The target is a RelE/ParE family toxin from a type II toxin-antitoxin system of Haliscomenobacter sp., possibly just one domain of it. The binding site is mostly helical, with a short stretch of strand alongside. The binder is a nanobody of 123 residues. All structures and binding effects described here are computed, not measured.

Target sequence: MVNMFKVIFGKKARQDLQEISSYHRKTASPQVAKKVLKGIVDSAKKLQTFPHRKPILPGTEDRSSPVRYTKKWSFKILFSIFEDKKQVEILRIKHDKELPEKTIESVK

Starting nanobody: QVQLVESGGGLAKPGGSLRLSCVATGTIFSKYNPGWYRQAPGKDRELVAEILTTGTIIYADSVKGRFTISRDDAKNAVYLQMSDLKSEDTAVYYCNIIRLIIEEVKFDENEYWGQGTRVTVSS

Predicted starting complex, target first:
Amino acid sequence: MVNMFKVIFGKKARQDLQEISSYHRKTASPQVAKKVLKGIVDSAKKLQTFPHRKPILPGTEDRSSPVRYTKKWSFKILFSIFEDKKQVEILRIKHDKELPEKTIESVK
Amino acid sequence: QVQLVESGGGLAKPGGSLRLSCVATGTIFSKYNPGWYRQAPGKDRELVAEILTTGTIIYADSVKGRFTISRDDAKNAVYLQMSDLKSEDTAVYYCNIIRLIIEEVKFDENEYWGQGTRVTVSS
């Protein structure tokens, strides 16, 4: 049987999605913004299976729940796995051009 | 059912001012991100301003410093104060509210639009 994890968006990740939506509504259109958000959420949905295959964000290896990431377009989707709850929590959604140290700070 | 009613449009001279209002009914307005869009003839509809529930305010570059968006959750209303109007501000202005709904692995939007109010800026 394939183990299915419950994927949940944390408060900060939900705020990140609102800002990403607003950015694309400003720079393109509501239709593009909806497509971008759907793509990010669909990519996060795939973490329901085999989330441990995704790489660990450097600098978080020693945490009880290390931060991992997956990419969709120019975005990193940052998450942690909570085995006892069978849960993946999406922590942040960050743009690729963000400095690595700021990314690590964003998930503290 | 959700309804948005815009008001305050009309004719203005360059350098003038108008105040747009939009009142929402049929929903819990405080949960939404209200905004204003505009569409000039022959152009695509564009975001003018948006105010998020997080407190973040976003303006189109062309209106920064001239337009101010505000919200009054007690009145279920969003406003656009337009100052130093220019001919390129001529458009139909639309009120919008949007709420992102993210449930585990599902994404949806509750999005509603007003019917528009015309703003004409001419000498």

Numbering runs sequentially along each chain, without an antibody numbering scheme. Each round changes the binder and is compared with the best design so far, initially the starting nanobody.

What verdict would you give Thr56Lys for binding the target?

Prediction: Favourable; binding goes up. In CDR2, Thr56 only grazes the target's Glu19. The longer, positively charged lysine lies against that glutamate and forms a salt bridge, which probably explains the gain. Lys56 is carried forward.

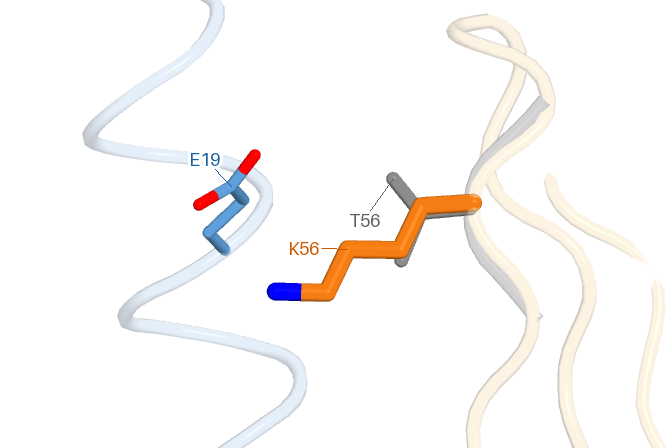
Thr56Lys beside the target's Glu19, with the old side chain in gray, the new one in orange and the target in blue. Here and below, any dashes link polar atoms that lie close in one sampled model; only those that persist from model to model count as bonds in the text.

What happens to binding in the Ile102Ser variant?

Prediction: It likely falls sharply. Ile102 in CDR3 rests on the target's Phe9 and Leu17, and its backbone hydrogen-bonds to Arg14. Serine keeps only a faint touch on Arg14, and CDR2 loses some packing too. A small polar side chain seems unable to anchor the loop on this hydrophobic patch. Ile102 stays.

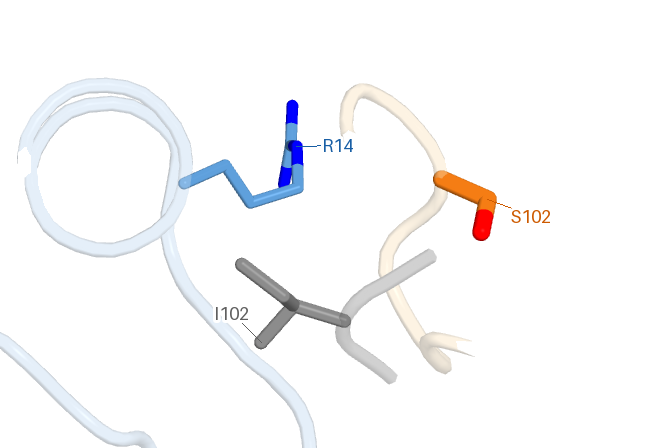
Ile102Ser near the target's Arg14, with the old binder laid onto the new pose.

Is Thr54Ser with Lys56Thr something I'd regret ordering, binding-wise?

Prediction: Probably; binding gets worse. Both changes shorten CDR2 side chains. Position 54 slackens its contact with the target's Gln15, and position 56 gives up the salt bridge to Glu19. Undoing the first round's gain could account for the drop, so the serine's own effect is unclear. Neither change is kept.

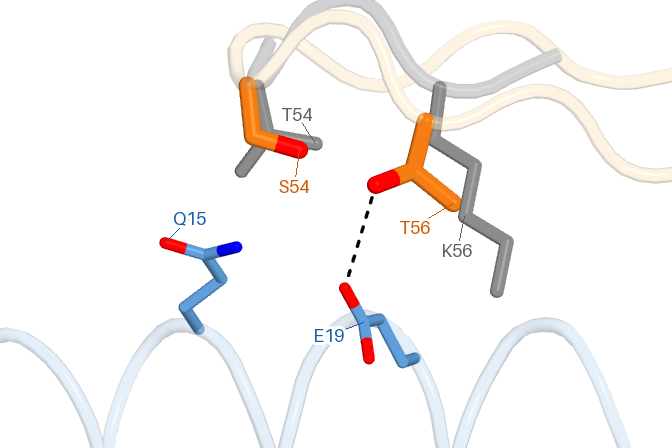
Thr54Ser and Lys56Thr with the target's Gln15 and Glu19.

Could you help me understand the effect of Leu100Asn on how well the binder recognises the target?

Prediction: Recognition looks essentially the same. Leu100 in CDR3 lies against the target's Gln18, while the similarly sized asparagine lies against Leu37. The binder's Thr53 also gains a hydrogen bond to Gln18. This partly polar spot appears to accept either side chain, and leucine is retained.

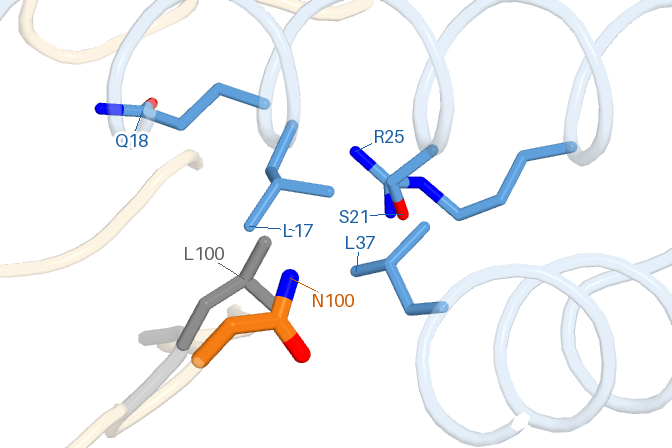
Leu100Asn among the target's Leu17, Gln18, Ser21, Arg25 and Leu37.

So if I introduce Glu50Tyr, does binding go down?

Prediction: Yes, it drops. Glu50 in CDR2 hydrogen-bonds to the target's Ser22 and forms a salt bridge with Arg25. The bulky, uncharged tyrosine makes only glancing contact with either. The binder's Glu111 picks up a bridge to Arg25, but apparently this does not make up the loss. Glu50 stays.

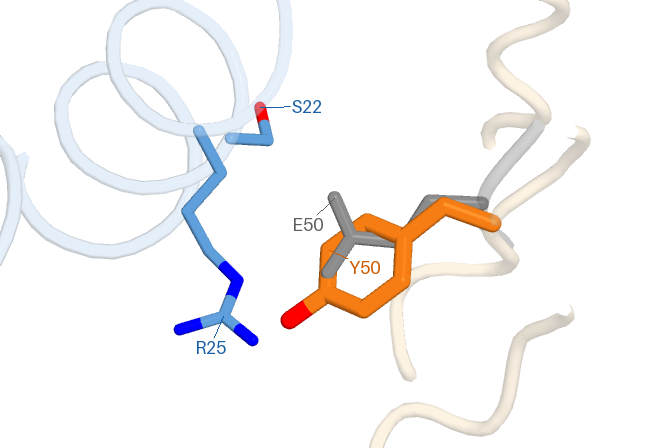
Glu50Tyr beside the target's Ser22 and Arg25.

What verdict would you give Tyr59Leu?

Prediction: Neutral; binding is flat. This CDR2 residue hydrogen-bonds to the target's Lys26 through its backbone, and leucine does the same. That is probably why the aromatic ring is not missed. The change is not adopted.

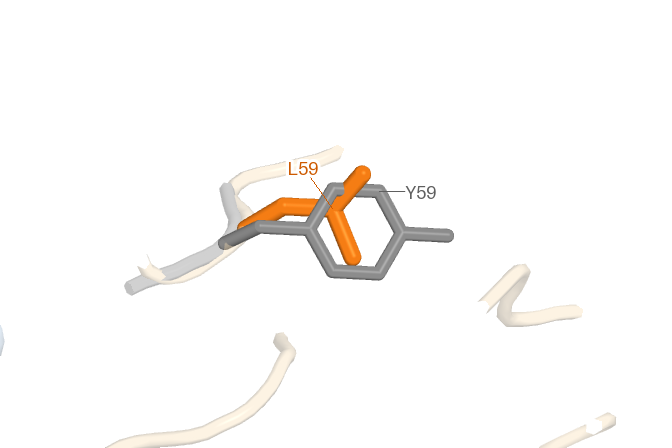
Tyr59Leu, with no target residue close enough to be drawn.

What happens to binding with Leu52Ser?

Prediction: It likely goes down a long way. Leu52 in CDR2 sits against the target's Gln18 and Glu19, whereas serine makes no lasting contact. The binder's Asn33 also loses its hydrogen bond to Gln18, and Thr54 and Lys56 lose their packing. Leucine's bulk seems to seat the surrounding loops on the helix, and it stays.

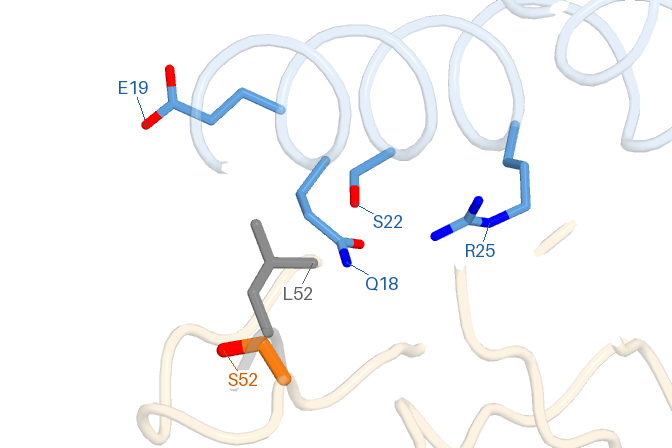
Leu52Ser facing the target's Gln18, Glu19, Ser22 and Arg25.

Would I regret ordering Tyr59Ala together with Ile98Ser?

Prediction: Probably; binding weakens. Ala59 preserves the backbone bond to the target's Lys26. In CDR3, Ile98 leans on the target's Arg25, which serine hardly reaches. The binder's Glu109 and Glu111 gain salt bridges to that arginine, but CDR2 packing loosens. Lost bulk at 98 is a plausible cause, though alanine at 59 may contribute. Both changes are dropped.

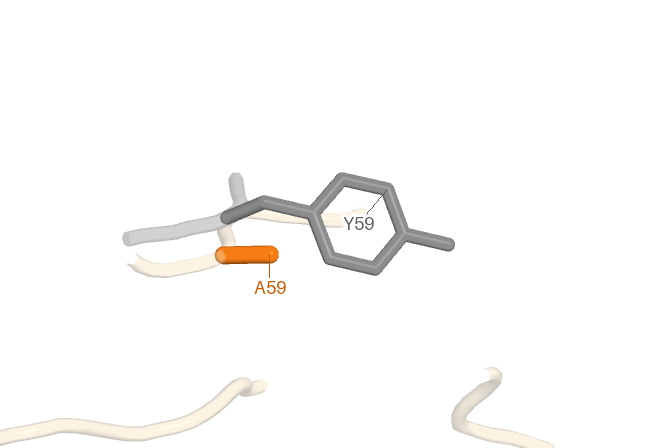
Tyr59Ala, with no target residue near enough to show.

I wonder how Ile58Val plus Glu104Gly affects recognition of the target.

Prediction: Recognition improves. In CDR2, Ile58 contacts the target's Ser22 and Lys26. The smaller valine keeps Lys26, while the binder's Leu52 takes up Ser22. In CDR3, Glu104 gives up its packing and salt bridge with the target's Lys6, and glycine just brushes Val7 and Phe9.

The contacts do not readily explain the gain. Glycine may let the loop settle more comfortably, but neither change is tested alone. Both are carried forward.

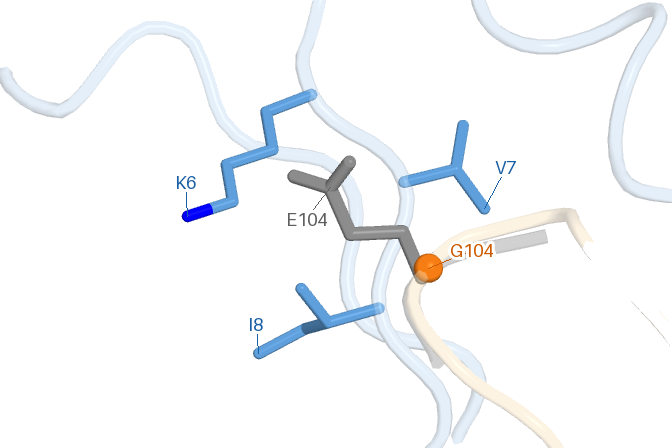
Glu104Gly beside the target's Lys6, Val7 and Ile8.

If I introduce Lys56Asp and Val105Lys, does binding go down?

Prediction: Yes, it drops steeply. Aspartate at 56 replaces the salt bridge with a negative charge close to the target's negative Glu19. In CDR3, Val105 nestles against the target's Val7 and Lys45, while lysine keeps only a backbone hydrogen bond to Lys45. The binder's Ile102 also loses its hold on Leu17. Repulsion and lost packing may both matter, and neither change is kept.

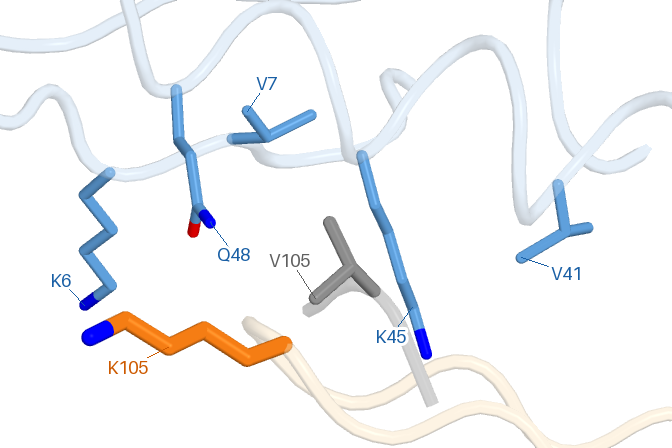
Val105Lys among the target's Lys6, Val7, Val41, Lys45 and Gln48.

What is your verdict on Thr53Ser?

Prediction: Neutral; binding is about level. Threonine and serine at this CDR2 position both just skim the target's Gln18, so the missing methyl group seems to do little. Thr53 remains.

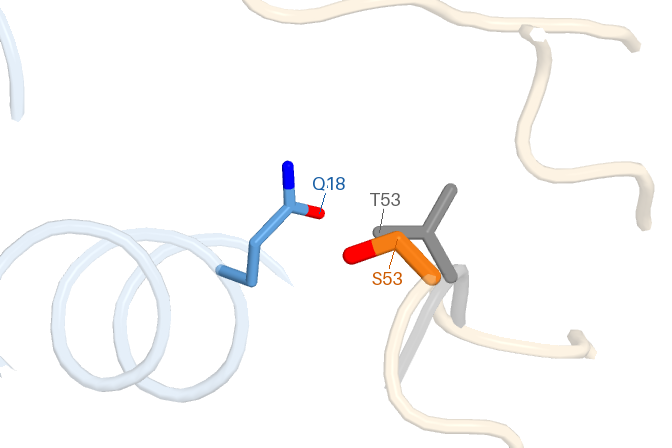
Thr53Ser near the target's Gln18.

What happens to binding in the variant with Ile98Leu and Leu100Ile?

Prediction: It likely goes up. These CDR3 changes move a branch point while preserving size and hydrophobicity. Position 98 still rests on the target's Arg25, and position 100 on Gln18 and Leu37. Arg25 loses its salt bridge with the binder's Glu50, but gains bridges with Glu109 and Glu111 and a hydrogen bond with framework Tyr37.

The same glutamate bridges appear in the unfavourable Tyr59Ala/Ile98Ser round, so they may pay off only when the nearby packing survives. Both changes are carried forward, and their separate effects are unknown.

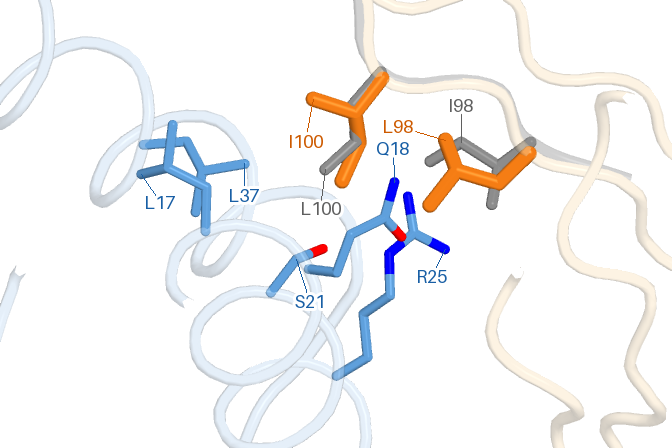
Ile98Leu and Leu100Ile with the target's Leu17, Gln18, Ser21, Arg25 and Leu37.

Is Thr54Asn with Val58Thr an order I'd regret?

Prediction: Not really; binding is about unchanged. In CDR2, Asn54 trades threonine's packing on the target's Gln15 for a hydrogen bond. Thr58 lies closer against Lys26 than valine does in the best design so far, while the binder's Leu52 loses packing on Glu19 and Ser22. Gains and losses may cancel, and the pair is not adopted.

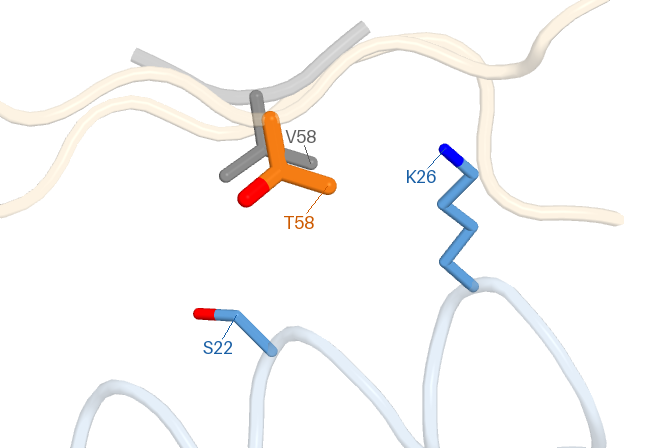
Val58Thr beside the target's Ser22 and Lys26.

Can you help me understand what Leu98Asp with Phe107Asp does to recognition?

Prediction: Recognition suffers severely. Asp98 exchanges packing on the target's Arg25 for a salt bridge. Phe107, also in CDR3, spreads across the target's Lys34, Leu37, Lys38 and Val41, while aspartate there has no stable contact. The binder's Tyr37 and Ile102 also lose hydrogen bonds. Charge seems a poor substitute for broad nonpolar contact, although either change could contribute to the fall. Both are discarded.

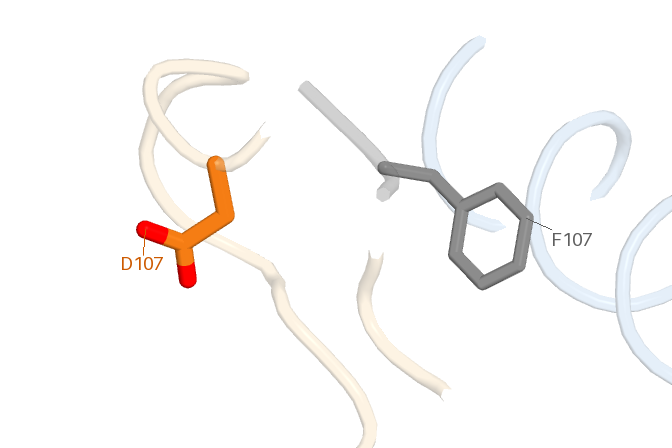
Phe107Asp, with the old binder laid onto the new pose and no target residue close enough to be drawn.

So if I make Tyr59Phe, does binding go down?

Prediction: No, it holds steady. Removing the hydroxyl leaves the backbone hydrogen bond to the target's Lys26 intact. As with leucine here, the side chain's identity seems to matter little. Tyr59 is retained.

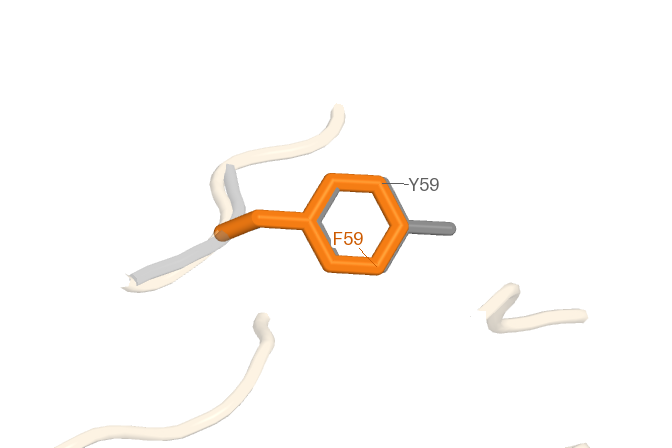
Tyr59Phe, with no target residue within drawing range.

What verdict would you give Lys31Leu combined with Phe107Ala?

Prediction: Unfavourable; binding goes down. Position 31 in CDR1 has no persistent target contact as either residue. Ala107 still touches the target's Val41 but cannot reach Lys34, Leu37 or Lys38 as the ring does. The binder's Ile102 also loses its backbone bond to Arg14. The missing ring is the likelier cause, though it is not tested alone. Neither change is kept.

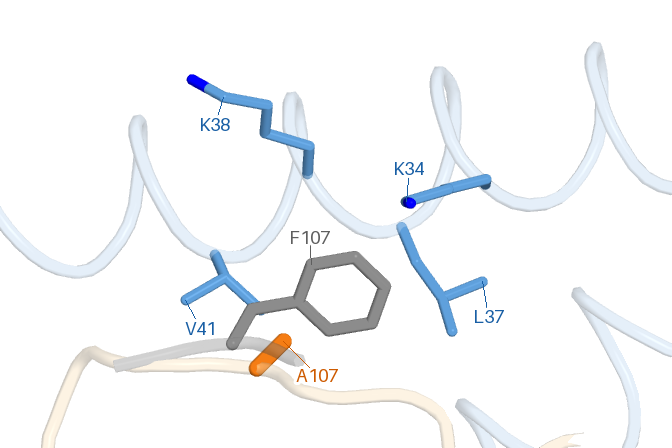
Phe107Ala facing the target's Lys34, Leu37, Lys38 and Val41.

The best design overall carries Thr56Lys, Ile58Val, Ile98Leu, Leu100Ile and Glu104Gly. It is predicted to bind far better than the starting nanobody, and its interface is modelled with confidence.

Final nanobody: QVQLVESGGGLAKPGGSLRLSCVATGTIFSKYNPGWYRQAPGKDRELVAEILTTGKIVYADSVKGRFTISRDDAKNAVYLQMSDLKSEDTAVYYCNILRIIIEGVKFDENEYWGQGTRVTVSS

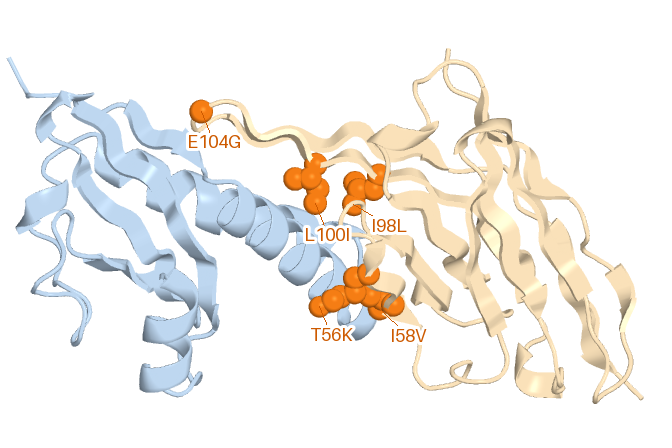
The whole final complex, with the target in pale blue, the binder in pale orange and side chains that differ from the start as orange spheres.

For this target, the predictions favour substantial hydrophobic side chains backed by well-placed charges. The clearest anchors are the binder's Ile102 on the target's Phe9 and Leu17, and its Leu52 on the helix around Glu19. Paired changes also support a large ring at binder position 107 over the target's Leu37 and Val41, valine at 105 near Val7, and an aliphatic residue at 98 against Arg25.

Among polar contacts, the predictions favour lysine at binder position 56 opposite the target's Glu19, and glutamate at 50 beside Ser22. The target's Arg25 pairs with the binder's Glu109 and Glu111 in the final model. Binder positions 53, 59 and 100 tolerate the single substitutions tried, and the salt bridge from 104 appears dispensable.

The changes to avoid, on these predictions, are serine at binder position 52 or 102 and tyrosine at 50. Paired changes also argue against a negative charge at 56, lysine at 105, and alanine or aspartate at 107.